The starting design is a 73-residue minibinder set against a SnoaL-like domain-containing protein from Pseudomonadota. Every structure here is a computed model, and every binding outcome is a prediction drawn from those models, not a measurement.

Target: MKNSFFKTMILTLLSSQAVPAQDAPADVNAGQTDLIEKLAARVQYLEDIIAIQQLQSKYTQLLFTQDYAKIIEQCFAKKAEGIEIEFSDSGVYRGIDGVKRLYTAFEATKQIPGFFTMHLTVNPYIVIARDGQSARSSWMSPGATASSAGARWVWGPYYVDYIREDGEWRIHKTKFVPLFRNRYENSWVQETDHGSVRSSLSVEPDAPPTLYKPYDSKQTDLFKDFPGLPEPY

Starting design: MDKYLKKMLGDDVDDVYGNSEMGDQMMDYLELLFKENKDNPEKRKKAIKAFKKMKKDGKSGSEIFLEILKILK

Co-folded model of the target and the binder:
């Protein structure tokens, strides 16, 4: 009988000691909340860098497999203002309507036996805006095009802007500036297909390109007009 | 190779297909198709007529390309 009263008192005291531990957890919870928020922000930044790289890789892989409808639906922004594509050897295509016109015209390439175009966007330099809602990037793109009728090198930088739209990263603006596009049999020093800029054969652009400066082995100022690396913003 | 395609379609081929990545691919294949039809002057004349008419009508290079494929394939 004395043991039952003693057990009751001990259990009551143990419950009371748990209350002081709750006060200490309240202080620890405030510090843990601050740490969790800081870590969540760092994780979000890393996830965004990876998601942007995945999106860019998705775009170039869909281009390679000629999945042009998926490029339009899954890669490009749909609500943002200022959506555009620029190919420096063709021009500027504006808005979702410009995107659709361009990639719909590319459907004709499915009729060319052995056709592929391979743009490998590599060596990314990505700057995410301080508000986490947009990004700017620079990429290198070694590449090749081919069909049953022949093959070419195509190399140049990409400058791609991204926007977060409904929680997902999308391409806002993309610009490809081919440095050279040469027949496989000719080096980019000896022979080039690049000359004066002309209207796109598949779709008339909405504006001329903002930069067209193909490789010229006789020049020493090859890159003076090229966009620099994106700056913090 | 641009020489043969220009011989068939005239200098306007550069205006239609220009100096773009996709234009180069279309010109290369059209040149191959015209060469494969060397022994069919009726098909080649029909394709040339379609090219000139569609260019005059303001059709895109992609639209013209698809029509020439229908004629020469």
């Amino acid at each position: 009988m004395k043991n039952s009263f003693f057990k009751t008192m001990i259990l009551t005291l143990l419950s009371s000691q748990a209350v002081p531990a709750q006060d200490a957890p309240a202080d620890v919870n405030a510090g843990q909340t601050d740490l969790i928020e800081k870590l969540a922000a760092r994780v979000q930044y890393l996830e965004d860098i990876i998601a942007i790289q995945q999106l860019q890789s998705k775009y170039t892989q869909l281009l390679f497999t000629q999945d042009y409808a998926k490029i339009i639906e899954q890669c490009f922004a749909k609500k943002a203002e200022g959506i555009e594509i620029e190919f420096s050897d063709s021009g500027v295509y504006r808005g979702i309507d410009g995107v659709k016109r361009l990639y719909t015209a590319f459907e004709a390439t499915k009729q060319i036996p052995g056709f592929f175009t391979m743009h490998l966007t590599v060596n990314p330099y990505i700057v995410i805006a301080r508000d986490g809602q947009s990004a700017r990037s620079s990429w290198m793109s070694p590449g090749a095009t081919a069909s049953s009728a022949g093959a070419r090198w195509v190399w140049g930088p990409y400058y791609v802007d991204y926007i977060r739209e409904d929680g997902e990263w999308r391409i806002h603006k993309t610009k490809f500036v081919p440095l050279f596009r040469n027949r496989y049999e000719n080096s980019w020093v000896q022979e080039t297909d690049h000359g004066s800029v002309r209207s796109s054969l598949s779709v008339e652009p909405d504006a001329p390109p903002t930069l067209y400066k193909p490789y010229d082995s006789k020049q020493t100022d090859l890159f003076k007009d090229f966009p620099g690396l994106p700056e913090p913003y | 190779m641009d020489k043969y395609l220009k011989k068939m379609l005239g200098d306007d081929v550069d205006d239609v297909y220009g100096n773009s990545e996709m234009g180069d691919q279309m010109m290369d294949y059209l040149e191959l198709l015209f060469k494969e039809n060397k022994d069919n002057p009726e098909k080649r004349k029909k394709a040339i007529k379609a090219f000139k008419k569609m260019k005059k009508d303001g059709k895109s290079g992609s639209e013209i390309f698809l029509e020439i494929l229908k004629i020469l394939k």

The binder's third helix lies along the target's strands and loops, with Glu21 hydrogen bonding to target Thr117 and His119, and Asp24 and Asp28 pairing with target arginines. Just before that helix, binder Asn19 hydrogen bonds to target Arg181. The fifth helix brings Phe65, Leu66 and Leu69 against the target around Ala108, Gln111 and Ile112. All mutations are in the binder, and the partners they touch belong to the target. Each variant is made from the running best, initially this design, and compared with it.

Does mutating glutamate 21 to tryptophan, leucine 66 to lysine and leucine 69 to arginine strengthen the binder's predicted hold on the target?

Result: No, predicted binding gets much weaker. Trp21 touches target Phe106 and Thr117 but lacks the glutamate's hydrogen bonds to Thr117 and His119. Lys66 loses contact with Gln111, while Arg69 adds a bond to that residue's backbone. Losing the polar anchor at 21 is a plausible cause, though not an isolated one.

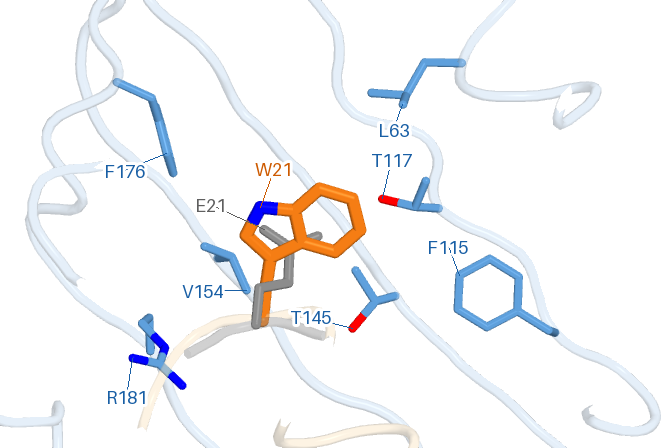
Glutamate 21 to tryptophan near target Thr117, Thr145 and Arg181, with the old side chain gray, the new one orange and target residues blue. In every panel, a dashed line is a polar contact in that particular model; some don't hold up in repeat predictions, and the text doesn't count them.

Sort aspartate 28 to tyrosine plus leucine 69 to lysine into one of three predicted bins: stronger binder, weaker binder, or no change.

Result: A much weaker binder, as modeled. Tyr28 trades a salt bridge with target Arg152 for contact with Ala149 and Gly150, while Lys69 still rests on Gln111. Touching these small residues probably cannot replace the charge pair.

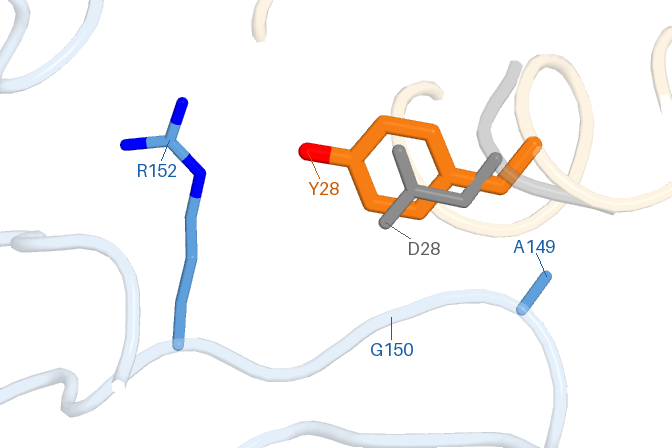
Aspartate 28 to tyrosine, with target Ala149, Gly150 and Arg152.

Could you check whether asparagine 19 to lysine, aspartate 24 to tyrosine and serine 60 to tyrosine give the target a stronger predicted partner than the running best?

Result: No, a weaker one is predicted. Lys19 pairs with target Asp193 but gives up the hydrogen bonds to Arg181 and Tyr212. Tyr24 bonds to Asp193 in place of salt bridges to Arg152 and Arg181, and Tyr60 reaches Arg101 and Ser202. The polar links lost around Arg181 may outweigh these gains.

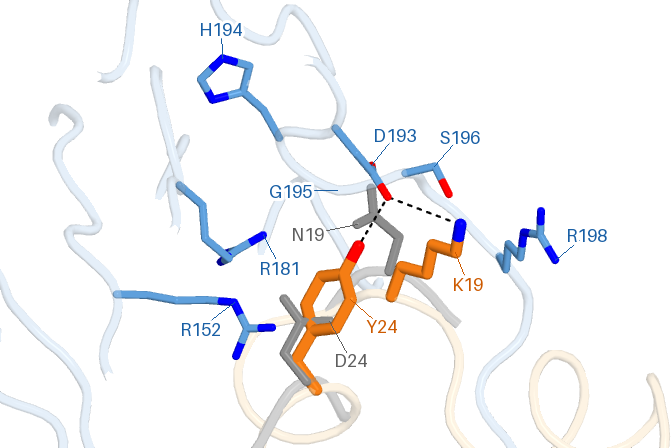
Asparagine 19 to lysine and aspartate 24 to tyrosine, with target Arg152, Arg181 and Asp193.

What happens to predicted binding when the binder carries asparagine 19 to valine and phenylalanine 65 to methionine?

Result: Predicted binding deteriorates sharply. Val19 only touches target Gly195, and the bonds to Arg181 and Tyr212 disappear. Met65 keeps the ring's partners, Ala108 and Ile112. The clearer loss is at 19, although a flexible methionine may also fit less snugly.

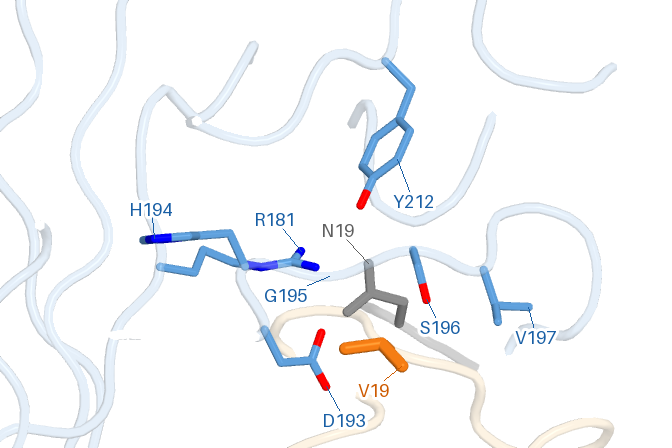
Asparagine 19 to valine, with target Arg181, Gly195 and Tyr212.

Evaluate tyrosine 17 to phenylalanine, asparagine 19 to arginine and serine 62 to valine: is the predicted binder better, worse, or equivalent?

Result: A better binder is predicted, and it becomes the running best. Arg19 keeps the backbone hydrogen bond to target Arg181, forms a salt bridge with Asp193 and lies against Gly195 and Arg198. Having both polar links, which Lys19 did not, may offset the nearby positive charges of Arg152 and Arg181. Val62 exchanges hydrogen bonds to Ala105 and Leu201 for contact with Ser202, and Phe17, like the tyrosine, only grazes the target. No one mutation can take the credit.

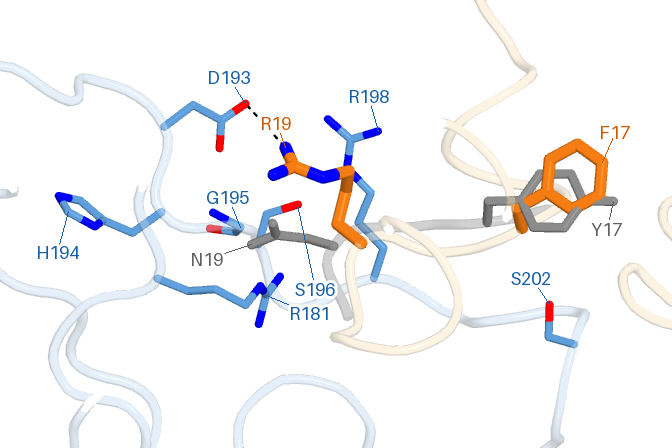
Asparagine 19 to arginine and tyrosine 17 to phenylalanine, with target Arg181, Asp193, Arg198 and Ser202.

Do leucine 66 to aspartate and leucine 69 to lysine make the modeled binder stickier to the target?

Result: No, it is predicted to be less sticky. Asp66 loses the leucine's contact with target Ala108 and finds no lasting partner, while Lys69 hydrogen bonds to Gln111. This face of the target seems to prefer nonpolar cover to charged side chains.

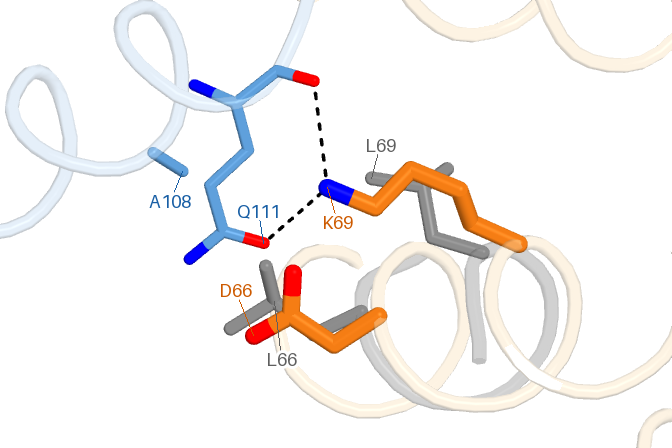
Leucine 66 to aspartate and leucine 69 to lysine, with target Ala108 and Gln111.

Does mutating aspartate 2 to tyrosine and methionine 26 to phenylalanine strengthen the binder's predicted hold?

Result: Yes, it strengthens predicted binding, and both mutations join the running best. Neither old side chain made much contact. Now Tyr2 hydrogen bonds to target Arg152, Phe26 settles against Ala108 and Ile112, and binder Met1 comes to rest on Arg183 and Asp193. The gain could come from the ring covering a nonpolar patch, the newly engaged N-terminus, or both.

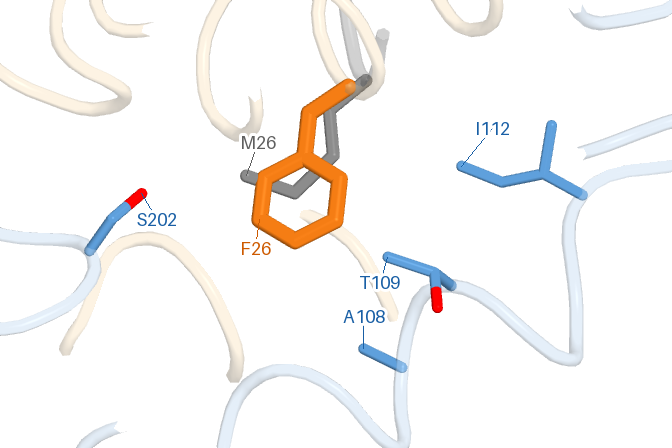
Methionine 26 to phenylalanine, with target Ala108, Thr109 and Ile112.

Sort aspartate 15 to threonine, methionine 22 to glutamate and glutamine 25 to tyrosine, taken together: stronger, weaker, or no change in predicted binding?

Result: A weaker predicted binder. Thr15 loses the backbone pairing with target Leu201. Glu22 bonds to Ser90, but places a charge against Phe106 and close to the negative Asp89, probably a poor setting for an acid. Tyr25 stays on Phe115 and swaps a hydrogen bond to Ala146 for one to Thr117.

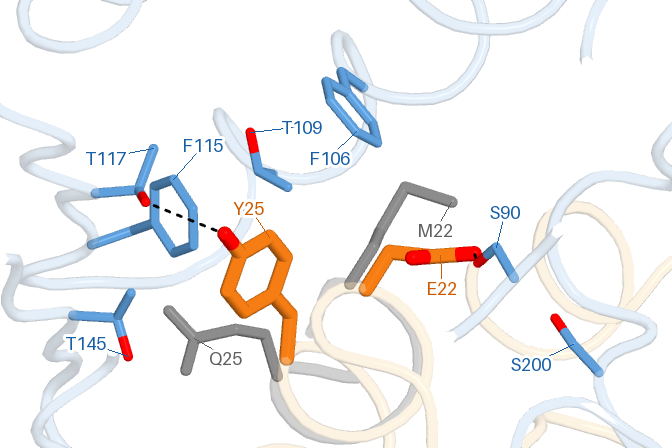
Glutamine 25 to tyrosine and methionine 22 to glutamate, with target Ser90, Phe106, Phe115 and Thr117.

Would arginine 19 to asparagine, serine 20 to asparagine and valine 62 to serine give the target a stronger predicted partner than the running best?

Result: No, a weaker one in the model. Restoring the starting residues at 19 and 62 removes the salt bridge to target Asp193 and the contact with Ser202. New hydrogen bonds, from Asn19 to Arg181 and Ser196 and from Asn20 to Asp89 and Ser90, apparently do not compensate. This supports Arg19 or Val62 without separating them from the change at 20.

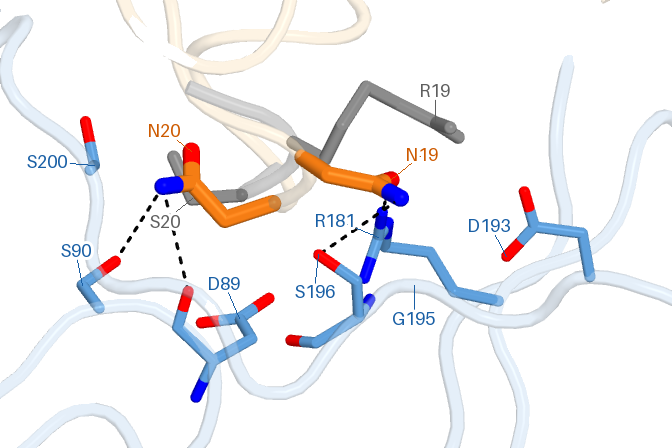
Arginine 19 to asparagine and serine 20 to asparagine, with target Asp89, Ser90, Arg181 and Asp193.

What happens to modeled binding with serine 20 to glutamine and tyrosine 29 to histidine?

Result: It is expected to deteriorate. Gln20 touches target Ser90 as well as Asp89, and His29 keeps the tyrosine's partners, Ile112 and Pro113. The contacts offer no clear explanation.

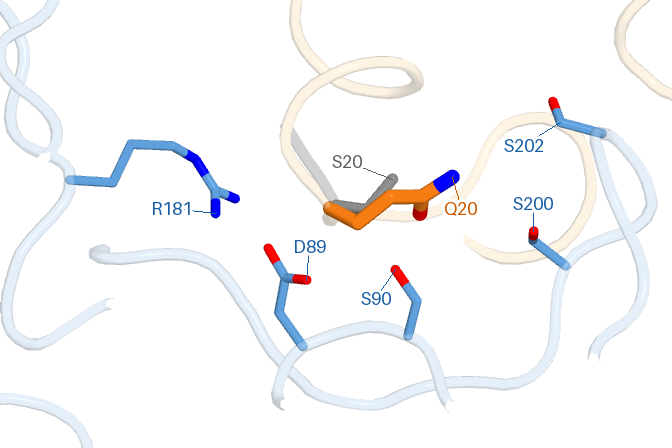
Serine 20 to glutamine, with target Asp89 and Ser90.

Evaluate tyrosine 2 to leucine with serine 60 to lysine: better, worse, or equivalent in predicted binding?

Result: Predicted to be worse. Leu2 loses the hydrogen bond to target Arg152 and has no stable contact, and binder Met1 leaves Asp193. Lys60, replacing a serine at the fringe of the interface, gains a salt bridge to Glu204. The loosened N-terminus may cost more than that pair provides.

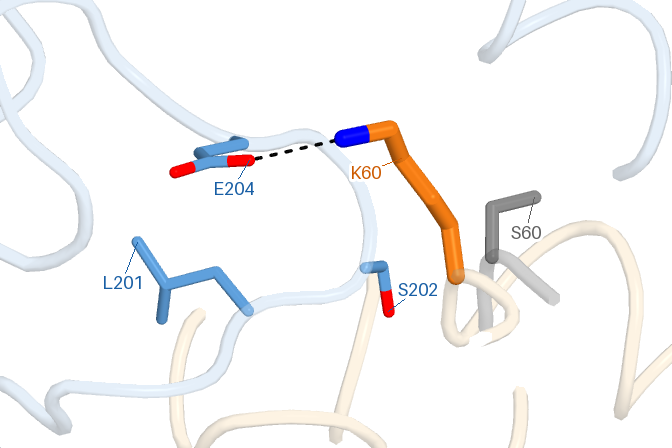
Serine 60 to lysine, with target Leu201, Ser202 and Glu204.

Are aspartate 14 to glutamate and phenylalanine 26 to tyrosine expected to make this binder stickier?

Result: No, it is predicted to be about equally sticky, so the running best stays. The longer Glu14 forms a salt bridge with target Arg198, where the aspartate had no lasting contact. Tyr26 stays on Ile112 and shifts from Ala108 to Thr109. Either ring seems acceptable, unless the two mutations offset each other.

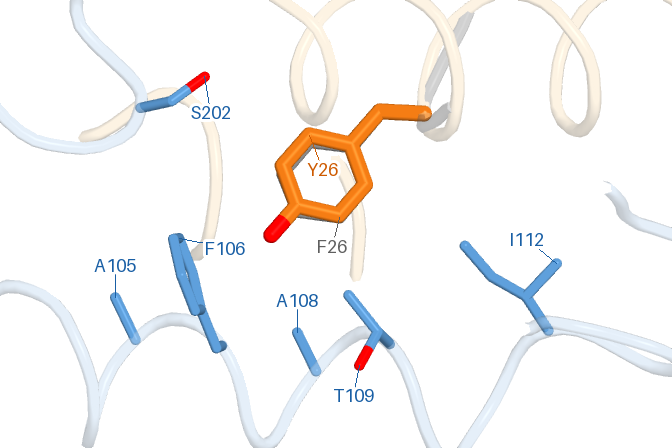
Phenylalanine 26 to tyrosine, with target Ala108, Thr109 and Ile112.

Does mutating aspartate 15 to asparagine and phenylalanine 17 to glutamine strengthen the predicted hold on the target?

Result: No, predicted binding gets far weaker. The binder shifts position, and residues 15 and 17 lose their backbone hydrogen bonds to target Leu201 and Ser202. Gln17 lies against Arg198, which Asn15 only brushes, and binder Tyr2 leaves Arg152. The original side chains may help by holding the backbone in place.

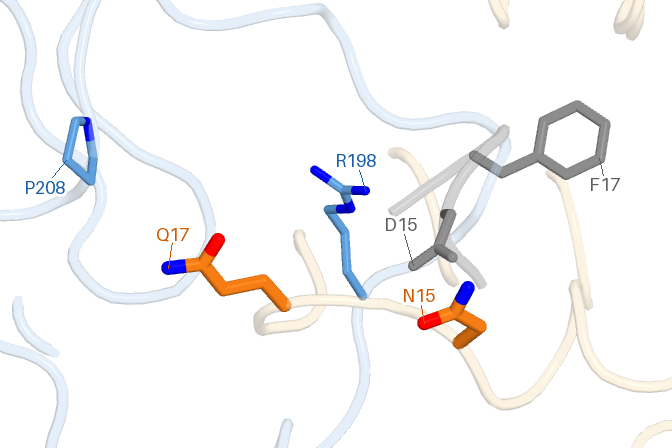
Aspartate 15 to asparagine and phenylalanine 17 to glutamine, with the old binder overlaid on the new pose beside target Arg198 and Pro208.

Which predicted bin fits tyrosine 2 to glutamate, glutamate 21 to asparagine and aspartate 28 to isoleucine: stronger, weaker, or no change?

Result: A far weaker binder is predicted. Glu2 makes no lasting contact and Ile28 touches only target Ala149, so both of their links to Arg152 vanish. The shorter Asn21 bonds to Thr145 instead of Thr117 and His119. Any of these polar losses could contribute.

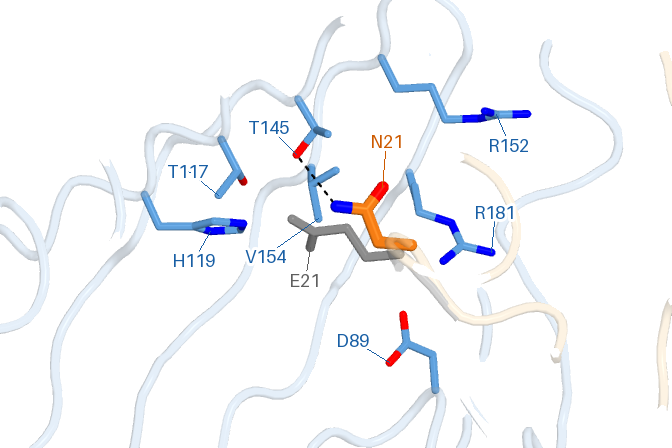
Glutamate 21 to asparagine, with target Thr117, His119 and Thr145.

Could you check whether methionine 1 to glutamate, aspartate 24 to leucine and glutamine 25 to alanine make a stronger predicted partner than the running best?

Result: No, a roughly equivalent one is predicted, and it is not carried forward. Glu1 pairs with target Arg183 but sits near the like-charged Asp193. Leu24 stays against Arg152 without the salt bridge to Arg181, and Ala25 keeps Phe115 without the bond to Ala146. Either those lost links matter little or the new pair makes up for them.

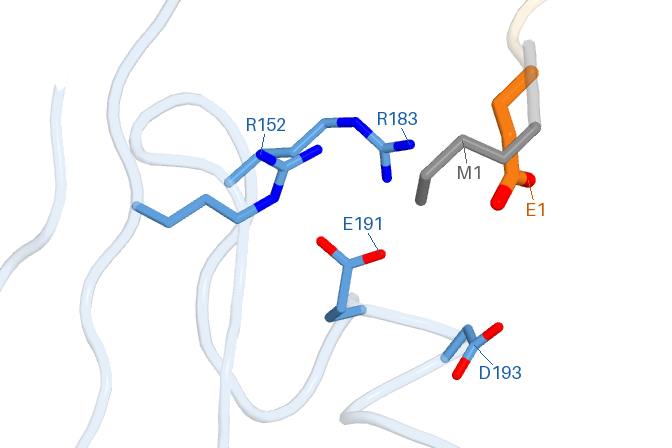
Methionine 1 to glutamate, with target Arg183 and Asp193.

What happens to predicted binding with aspartate 15 to glutamate, glutamate 21 to tryptophan and aspartate 24 to isoleucine?

Result: Predicted binding deteriorates. Trp21 meets target Phe106, Phe115 and Arg181 but again forfeits the bonds to Thr117 and His119. Glu15 moves its backbone bond from Leu201 to Ser200, and Ile24 touches Arg152 and Arg181 without a salt bridge. Since a nonpolar residue at 24 was tolerated before, positions 21 and 15 are the likelier causes.

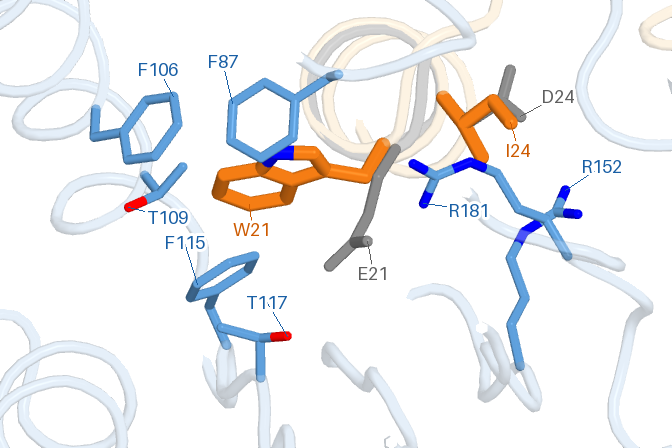
Glutamate 21 to tryptophan and aspartate 24 to isoleucine, with target Phe106, Phe115, Thr117 and Arg181.

The overall best design carries aspartate 2 to tyrosine, tyrosine 17 to phenylalanine, asparagine 19 to arginine, methionine 26 to phenylalanine and serine 62 to valine. It is predicted to bind far better than the start, with a confidently modeled interface.

Final design: MYKYLKKMLGDDVDDVFGRSEMGDQFMDYLELLFKENKDNPEKRKKAIKAFKKMKKDGKSGVEIFLEILKILK

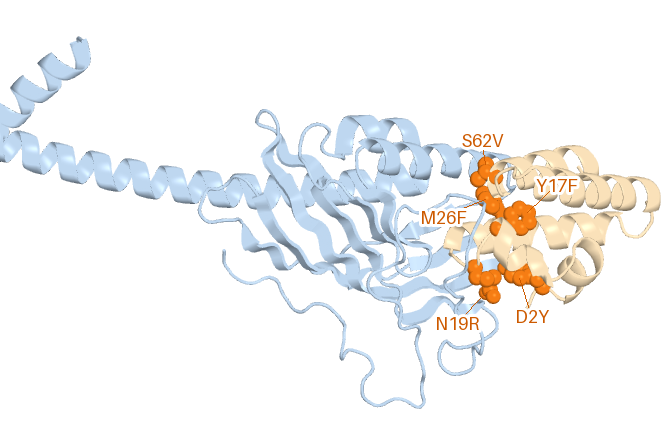
The final complex, with the target pale blue, the binder pale orange and side chains that differ from the start as orange spheres.

Because the mutations came in groups, what this target wants at any one position is an inference. The predictions favor a polar core: binder Glu21 reaching target Thr117 and His119, Asp28 and Tyr2 engaging Arg152, and Arg19 linking Arg181 and Asp193. They also favor Asp15 and Phe17, whose backbones bond to target Leu201 and Ser202.

Around that core, they favor nonpolar cover: binder Met22 on target Phe106, aromatic rings at 26, 29 and 65 around Ile112, Val62 by Ala105 and Ser202, and leucines at 66 and 69 on Ala108 and Gln111. Positions 1, 14, 24 and 25 look more forgiving. The predictions argue against replacing the acids at 21 and 28, enlarging Ser20, or putting charges at 22, 66 and 69, even where the replacement gains a contact of its own.